# Mutations in a nanobody against a response regulator

The starting design is a 118-residue nanobody modelled against a response regulator transcription factor from Pseudomonadota. It sits with CDR3 against a mix of charged and nonpolar side chains, while CDR2 and nearby framework residues lie along target helices and CDR1 touches a loop.

Target sequence: MPTAIIADDEDLPRSELRRMLAELWPALDILAECEHGADALEAIQQRRPDIAFLDIRMPGISGLDVAHAVNGRCHAVFTTAYENHALEAFEAGAIDYLLKPIARERLQQAVARLQERLDAAKPAPDLTGLMAELDRRLRPLEAAKRITWISASVGDVIKLFPVDDILFFESDEKYTRVVSRDDEAHVRKPLRELLEGLDPERFWQIHRGVVVRADAIARARRDEMGRITVEIRGRDDKLKVSQAYAWRFRTM

Starting nanobody: EVQLVESGGRLVRTGGSLRLSCAASGSTFSIAVMGWFRQAPGKEREVVALIDWDSGSAWHADFVKGRFTISRDNAKNTVYLQMNSLKPEDTAVYYCAARGGYGLSRYWGQGTQVTVSS

Here is the predicted structure of the unmutated complex.
């Protein structure tokens, strides 16, 4: 019986794909659903699925990282939110991909192709050259995107934080704390990924786990050991500056 | 832009140990993943290990699992590869790589030679 894993960091797209696969390919046994690329890599290593459905844009280890690491061990099907003009690399490489939101017709076509390959016992294709081409074509599209809002789920409510209202971010092992003047929440998206959508002139990283709005800084204090702490206007927070980021606070 | 500098490659005997280091500099705030790749003479570059920069979750290829360990020191922007029980088949140039969060481009180091003798 054919087997698969699904990897997507967002619950809704992941559950939607699972539901549609159950309708279109009932014989497919989904061995694992993963929220992170590291989990997907471990699942593929341990479970040896025939197919991996991989979201290209997962935080941390991405779907492309997963595909590169497991190249040749299973058939990869990518899910992506990228527009059609960026998809030429997928089509040129004959790689199965699914544009989100996933259309039933497109999934049915992918299922038919995968069934054919598995029935013929064909090996998974070598994706090395295609991964490089995908990286080259998709990189400019990611670099052009600035975020303007951050959304957070708090119980059954969705809070929206305009980026212009955010004072600082502080990450821990699982979550990023987003703090504005009047509100705060935690989001699952890693700080590093949020940083890619932020203007580096307006938001300064001061610690591996701390990013602060530059114009929200009231002062920076230096102790006897040369350690720097940032104080935020109108708040009692004291944010430590690691040595790697101390250059931000050199005097002029 | 991120610059990566590997160090620690040298000649070691079969069964020996070696630790590689890779220091990142430049716009390092965007690094989400670092890893080690290797390329033996006449072979294609292959992934050895990956590490999620924020969580520290690591992955190792089957051919090095149990022998090599990737780790990181976020304060120094440095990733390491501890290589134990080295075999002649581990002889290769080892490359450090880094990638941003939603970025697809990798930054590469210049490589460091590891040679394992009989």
């Amino acid at each position: 019986m054919p087997t698969a894993i699904i990897a997507d960091d967002e619950d809704l797209p992941r559950s939607e794909l699972r539901r549609m696969l159950a309708e279109l390919w009932p014989a497919l046994d989904i061995l694992a659903e993963c929220e992170h690329g590291a989990d997907a890599l471990e699942a593929i290593q341990q479970r040896r699925p025939d197919i991996a459905f991989l979201d290209i844009r997962m935080p941390g280890i991405s779907g492309l990282d997963v595909a590169h690491a497991v190249n040749g061990r299973c058939h990869a099907v990518f899910t992506t939110a990228y527009e059609n003009h960026a998809l030429e690399a997928f089509e040129a490489g004959a790689i199965d991909y699914l544009l989100k939101p996933i259309a039933r017709e497109r999934l049915q076509q992918a299922v038919a192709r995968l069934q054919e390959r598995l029935d013929a016992a064909k090996p998974a294709p070598d994706l090395t050259g295609l991964m490089a081409e995908l990286d080259r074509r998709l990189r400019p599209l990611e670099a052009a995107k600035r975020i303007t809002w951050i959304s957070a789920s708090v119980g059954d409510v969705i809070k929206l934080f305009p980026v212009d209202d955010i004072l600082f971010f502080e990450s821990d092992e699982k979550y990023t704390r987003v703090v504005s003047r009047d509100d705060e929440a935690h989001v699952r998206k890693p700080l590093r990924e949020l940083l890619e959508g932020l203007d580096p002139e307006r938001f300064w990283q001061i610690h591996r786990g701390v990013v602060v709005r530059a114009d929200a800084i009231a002062r920076a204090r230096r102790d006897e050991m040369g350690r720097i702490t940032v104080e935020i206007r109108g708040r009692d927070d004291k944010l430590k500056v690691s040595q790697a980021y101390a250059w931000r606070f050199r005097t002029m | 832009e991120v610059q990566l500098v590997e160090s620690g490659g040298r000649l070691v005997r079969t069964g020996g140990s070696l630790r590689l280091s890779c220091a990142a500099s430049g716009s390092t705030f965007s690094i989400a993943v670092m890893g080690w790749f290797r390329q033996a003479p006449g072979k294609e570059r292959e992934v050895v290990a990956l590490i999620d920069w924020d969580s520290g979750s690591a992955w190792h290829a089957d051919f090095v699992k149990g022998r090599f360990t990737i780790s990181r020191d976020n304060a120094k922007n440095t990733v390491y590869l501890q290589m134990n029980s080295l075999k002649p088949e581990d002889t290769a140039v080892y490359y450090c790589a880094a990638r941003g969060g939603y970025g697809l481009s990798r930054y590469w180091g210049q490589g460091t030679q590891v040679t394992v003798s009989s």

All contacts and outcomes here are calculated from predicted structures of the interface, and none is measured. Residues are numbered sequentially along each chain, without an antibody numbering scheme. Each trial is compared with the parent sequence, meaning the best design up to that point.

## Trial 1: Ile31→Glu/Arg106→Thr

In the nanobody, Ile31 of CDR1 has no consistent contact with the target. Arg106 of CDR3 forms a salt bridge with target Asp65 and a hydrogen bond to His68. Ile31→Glu/Arg106→Thr ranks far worse, and no reliable binding pose emerges. Threonine has neither the charge nor the reach of arginine, which could explain the loss, but the new glutamate may also contribute.

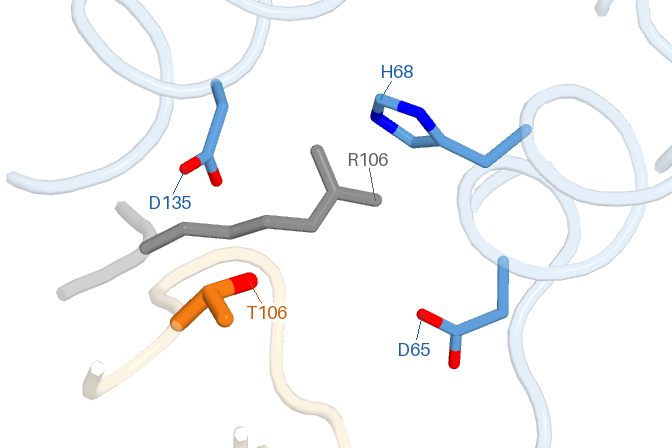
Arg106→Thr near target Asp65, His68 and Asp135, with the old side chain gray, the new one orange and target residues blue. These views use one predicted model apiece and draw its polar contacts as dashes; a bond that most other predictions lack is treated as absent in the text.

## Trial 2: Arg99→Tyr/Gly101→Val

Both mutations lie in CDR3. Arg99 rests against target Asp65, pairs with its charge and hydrogen-bonds to the Gly60 backbone, while Gly101 has no stable partner. The calculation strongly disfavors the pair and cannot place the nanobody with confidence. Tyrosine removes a positive charge and valine may restrict the loop, though this trial alone cannot separate the two effects.

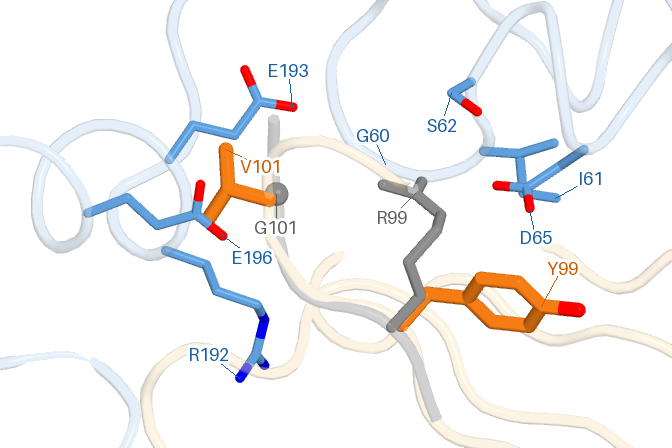
Arg99→Tyr/Gly101→Val with target residues including Gly60, Asp65, Arg192 and Glu196.

## Trial 3: Leu104→Lys

Leu104 of CDR3 sits against a hydrophobic patch made by target Ile56, Leu64 and Leu138. Changing it to lysine is computed to be unfavorable. The pose shifts, leaving Lys104 only grazing target Glu196. Nanobody Tyr102 picks up packing with target Ile56, but Arg99 loses its packing against target Asp65 and Arg106 its hydrogen bond to His68. The patch probably cannot accommodate a charged group, which is costly to remove from water.

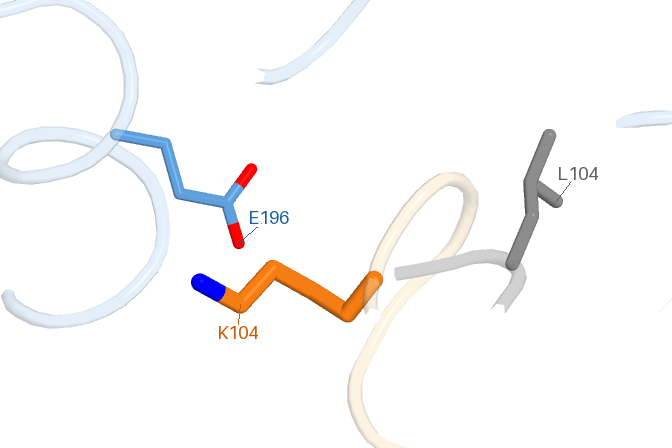
Leu104→Lys and target Glu196, with the old binder laid onto the new pose.

## Trial 4: Arg99→Tyr

Here Arg99→Tyr is made alone, replacing the CDR3 side chain that engages target Asp65 and the Gly60 backbone. It ranks far worse than the parent sequence, with no dependable pose. This mutation is therefore enough to produce a loss like that in trial 2. A neutral, rigid ring seems unable to stand in for a flexible, positive side chain next to the aspartate.

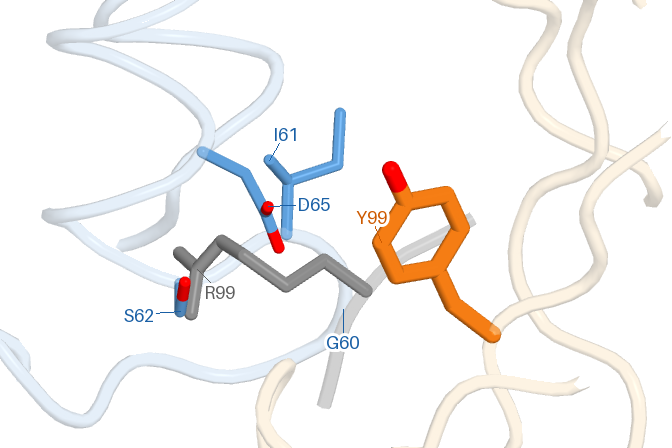
Arg99→Tyr beside target Gly60, Ile61, Ser62 and Asp65.

## Trial 5: Trp59→Asn

Trp59 of CDR2 lies across the target's helical residues Leu41, Gln45 and Ala69, and hydrogen-bonds to Gln45. Asparagine here is computed to be highly unfavorable, and the nanobody's placement becomes uncertain. Asparagine can still form hydrogen bonds, so the likelier loss is the broad nonpolar face of the indole ring.

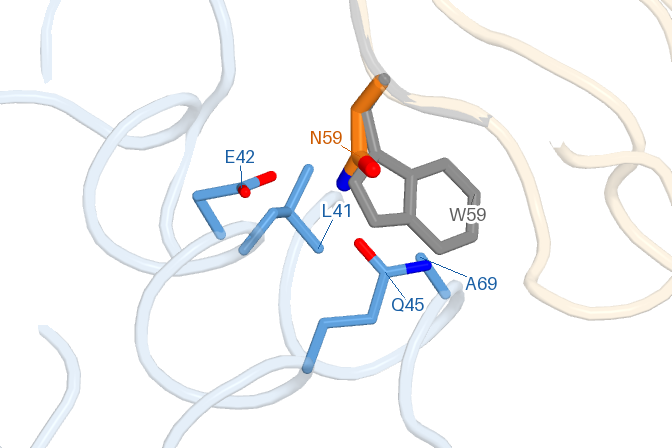
Trp59→Asn with target Leu41, Glu42, Gln45 and Ala69.

## Trial 6: Gly100→Leu/Leu104→Val

Within CDR3, Gly100 makes no lasting target contact, and Leu104 meets target Ile56, Leu64 and Leu138. Gly100→Leu/Leu104→Val is favored by the calculation, and both mutations enter the parent sequence. In a shifted pose, Val104 contacts target Leu64, Leu134 and Leu138, and nanobody Arg106 gains packing against target His68. Leu100 has no consistent partner either. Valine preserves the hydrophobic match and leucine may limit the loop's flexibility, but neither can be credited from this trial alone.

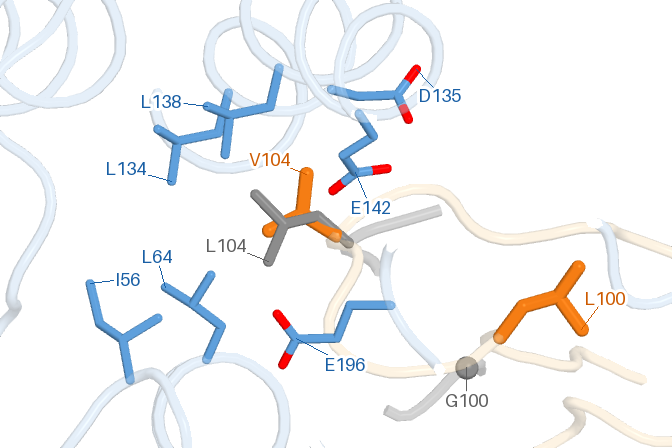
Gly100→Leu/Leu104→Val with target residues including Ile56, Leu64, Leu134 and Leu138.

## Trial 7: Ser30→Gly

Ser30→Gly removes a small CDR1 side chain that rests on target Pro200. The variant ranks worse. Gly30 only brushes the proline, and nanobody Arg106 loses its packing with target His68, although Ser105 gains some with target Arg139. A thinner contact at Pro200 and a looser CDR1 backbone are both plausible causes.

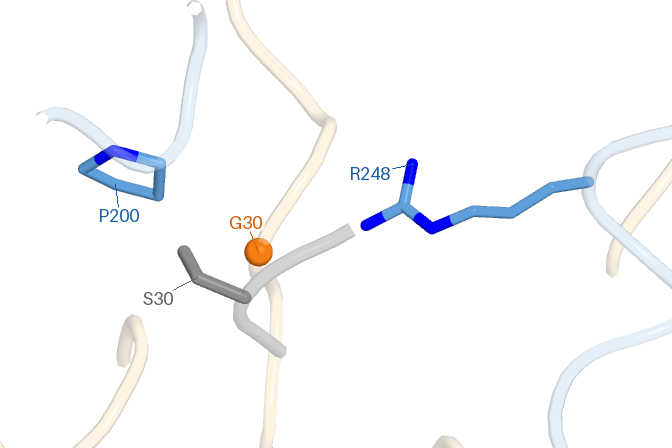
Ser30→Gly near target Pro200 and Arg248.

## Trial 8: Val104→Leu

Val104→Leu restores the original CDR3 residue where valine touches target Leu64, Leu134 and Leu138. The change is computed to be about neutral, so valine stays. Leu104 contacts target Ile56, Arg57, Leu64 and Leu138 and makes a backbone hydrogen bond to Glu142, while its neighbors rearrange their bonds around target Arg139 and Glu142. Either aliphatic residue appears to suit the patch. Since this variant differs from the start only by Gly100→Leu, that mutation probably accounts for the gain in trial 6.

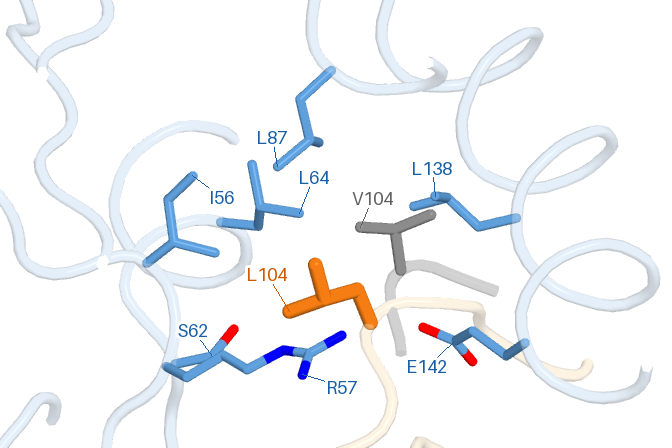
Val104→Leu among target residues including Ile56, Arg57, Leu64, Leu138 and Glu142.

## Trial 9: Ala32→Ser

Ala32→Ser adds a hydroxyl to a CDR1 residue in glancing contact with target Gly60. It is disfavored by the calculation. Serine touches Gly60 just as lightly, and contacts are even gained elsewhere, such as framework Val47 against target His68. The contacts do not explain this result.

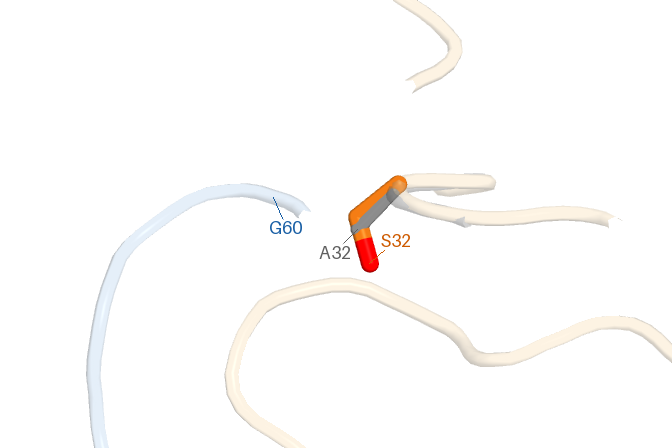
Ala32→Ser and target Gly60, with the old binder laid onto the new pose.

## Trial 10: Val33→Ile

Val33 of CDR1 nestles against Gly60 and Ile61 in a target loop. Isoleucine, just one carbon larger, ranks far worse. The pose moves, and Ile33 keeps the contact with Ile61 but not with Gly60. Extra bulk on a side chain branched next to the backbone may fit this spot poorly.

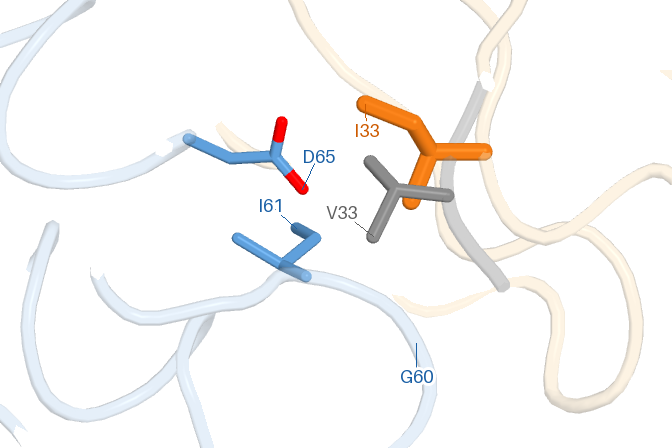
Val33→Ile beside target Gly60, Ile61 and Asp65.

## Trial 11: Asp52→Tyr

Asp52 of CDR2 skims target Pro59, Gly60 and Ile61. The calculation strongly disfavors tyrosine here and finds no trustworthy pose. There may be too little room for an aromatic ring against this loop, or the aspartate may help to shape CDR2.

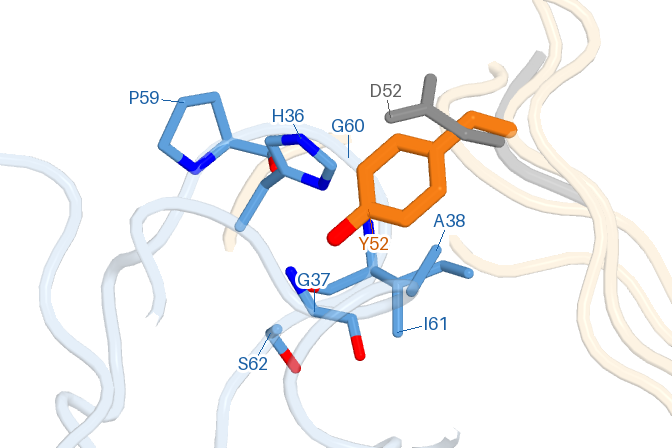
Asp52→Tyr with target residues including Ala38, Pro59, Gly60 and Ile61.

## Trial 12: Trp59→Asn

Trp59→Asn is now made in the parent sequence carrying Leu100 and Val104, where the tryptophan still covers target Leu41, Gln45 and Ala69. Again it ranks far worse, without a reliable placement. The tryptophan shows no hydrogen bond to Gln45 in this parent, which supports the inference that its packing matters most.

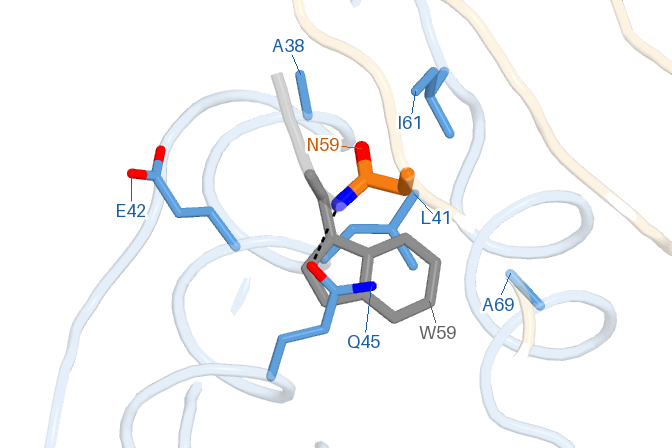
Trp59→Asn among target residues including Leu41, Gln45, Ile61 and Ala69.

## Trial 13: Val33→Leu

Val33→Leu lengthens the CDR1 side chain that contacts target Gly60 and Ile61. This mutation is computed to be favorable and is carried forward. The pose adjusts, with Leu33 against target Ile61 and Asp65, while nanobody Ser105 gives up a hydrogen bond to target Arg139. Leucine and isoleucine are the same size and both lose the Gly60 contact, so shape probably separates them: leucine branches one carbon farther from the backbone.

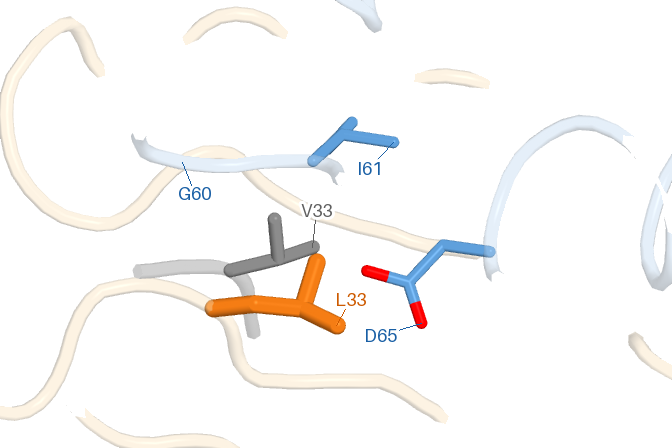
Val33→Leu beside target Gly60, Ile61 and Asp65.

## Trial 14: Thr28→His/Ile31→Glu

Both CDR1 positions now lie by target Arg248, with Thr28 touching it lightly and Ile31 making a backbone hydrogen bond to it. Thr28→His/Ile31→Glu is computed to be very unfavorable, and the pose is no longer well defined. A nearby arginine thus does not guarantee that an added acid will help. Ile31→Glu is shared with trial 1, which makes it a suspect, but it is not isolated in either trial.

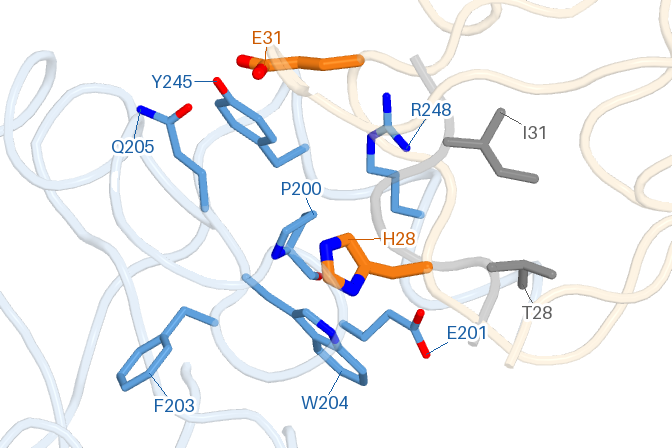
Thr28→His/Ile31→Glu with target residues including Pro200, Glu201, Trp204 and Arg248.

## Trial 15: Gly103→Ser

Gly103 of CDR3 makes only marginal contact with target Glu142. Serine ranks better and joins the parent sequence. Its own contacts, with target Arg57, Glu142, Arg146 and Pro200, are all faint. Nearby, nanobody Arg99 gains packing with target Ser62 and Ser105 with target Leu138, while Tyr102 loses its packing with target Arg57. The benefit may be indirect, with serine steadying the loop and positioning its neighbors.

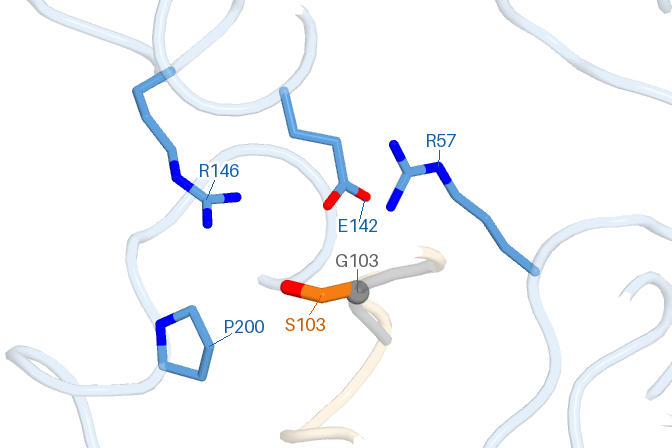
Gly103→Ser near target Arg57, Glu142, Arg146 and Pro200.

## Trial 16: Tyr102→Asn/Val104→Leu

In CDR3, Tyr102 lies against target Met58, Pro59, Arg192, Leu195 and Glu196, with a backbone hydrogen bond to Arg57. Val104 contacts target Ile56, Leu64, Leu138 and Glu142. The double mutation is disfavored by the calculation. Asn102 keeps the backbone bond but none of the ring's packing, while Leu104 still occupies the hydrophobic patch. Nanobody Phe29 also loses its packing with target Arg248, Phe249 and Met252. Loss of the tyrosine ring is the likelier cause, since Val104→Leu is about neutral in trial 8, albeit in an earlier parent sequence.

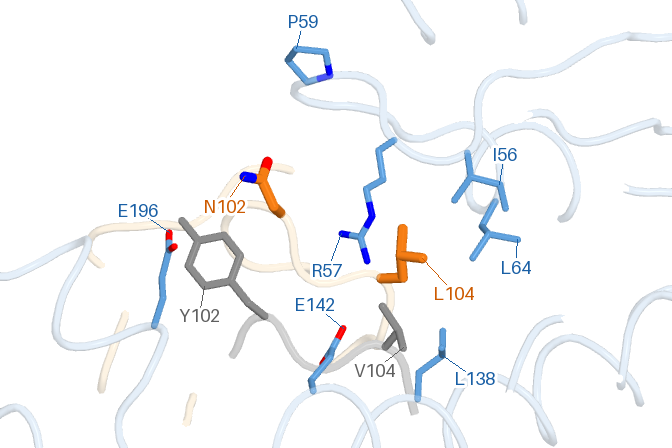
Tyr102→Asn/Val104→Leu with target residues including Arg57, Pro59, Leu64, Leu138 and Glu196.

## Trial 17: Ser103→Gly/Arg106→Pro

Ser103 of CDR3 has only its faint contacts around target Glu142. Arg106 forms salt bridges with target Asp65 and Asp135, a hydrogen bond to His68 and a backbone hydrogen bond to Arg139. Ser103→Gly/Arg106→Pro ranks far worse. Gly103 just reaches Glu142, and Pro106 only grazes His68, Asp135 and Arg139. Distant contacts change too, with nanobody Asp62 losing a salt bridge to target Arg48 and Lys65 gaining one to target Glu42. Proline lacks both the charge and the backbone NH of arginine, which probably matters, although the variant also undoes a favorable mutation.

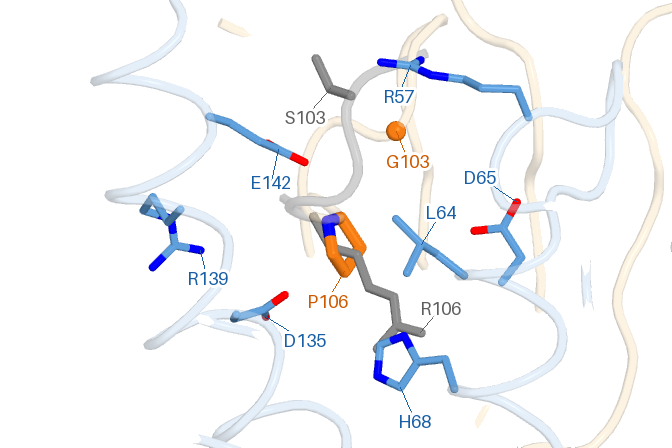
Ser103→Gly/Arg106→Pro with target residues including Asp65, His68, Asp135, Arg139 and Glu142.

## The final design: Val33→Leu/Gly100→Leu/Gly103→Ser/Leu104→Val

The best design is the one from trial 15, which includes the mutations kept in trials 6 and 13. It ranks far better than the starting nanobody, and its interface is predicted with confidence.

Final nanobody: EVQLVESGGRLVRTGGSLRLSCAASGSTFSIALMGWFRQAPGKEREVVALIDWDSGSAWHADFVKGRFTISRDNAKNTVYLQMNSLKPEDTAVYYCAARLGYSVSRYWGQGTQVTVSS

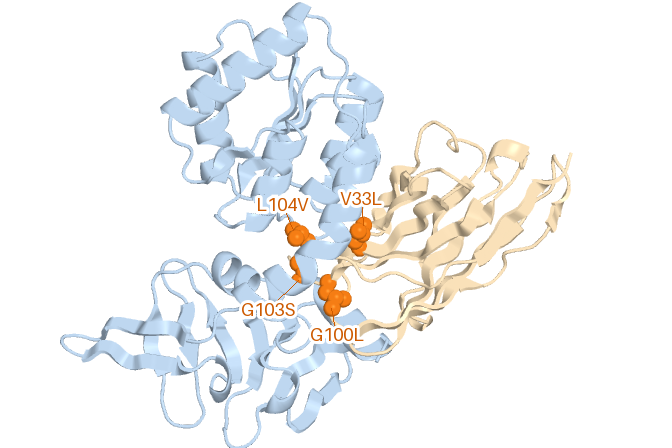
The whole final complex, with the target pale blue, the nanobody pale orange and the side chains that differ from the start as orange spheres.

## What this target wants from a binder

The predictions favor a CDR3 that combines positive charge with nonpolar packing. Arginines at nanobody positions 99 and 106 meet target Asp65, and the latter also reaches Asp135 and His68. Valine or leucine at 104 suits the patch around target Leu64 and Leu138, and tyrosine appears preferred at 102, by target Pro59 and Leu195. Serine at 103 and probably leucine at 100 improve on glycine, and in the final model Leu100 rests on target Pro200 and Glu201.

Outside CDR3, the calculation favors tryptophan at 59 across target Leu41, Gln45 and Ala69, and leucine at 33 against target Ile61. It also prefers nanobody Ser30, Ala32 and Asp52 to the replacements tried.

The changes predicted to weaken binding include lysine at 104, tyrosine at 52 or 99, asparagine at 59 and isoleucine at 33. Variants that remove Arg106 or introduce Glu31 are also strongly disfavored, though that evidence comes only from paired mutations.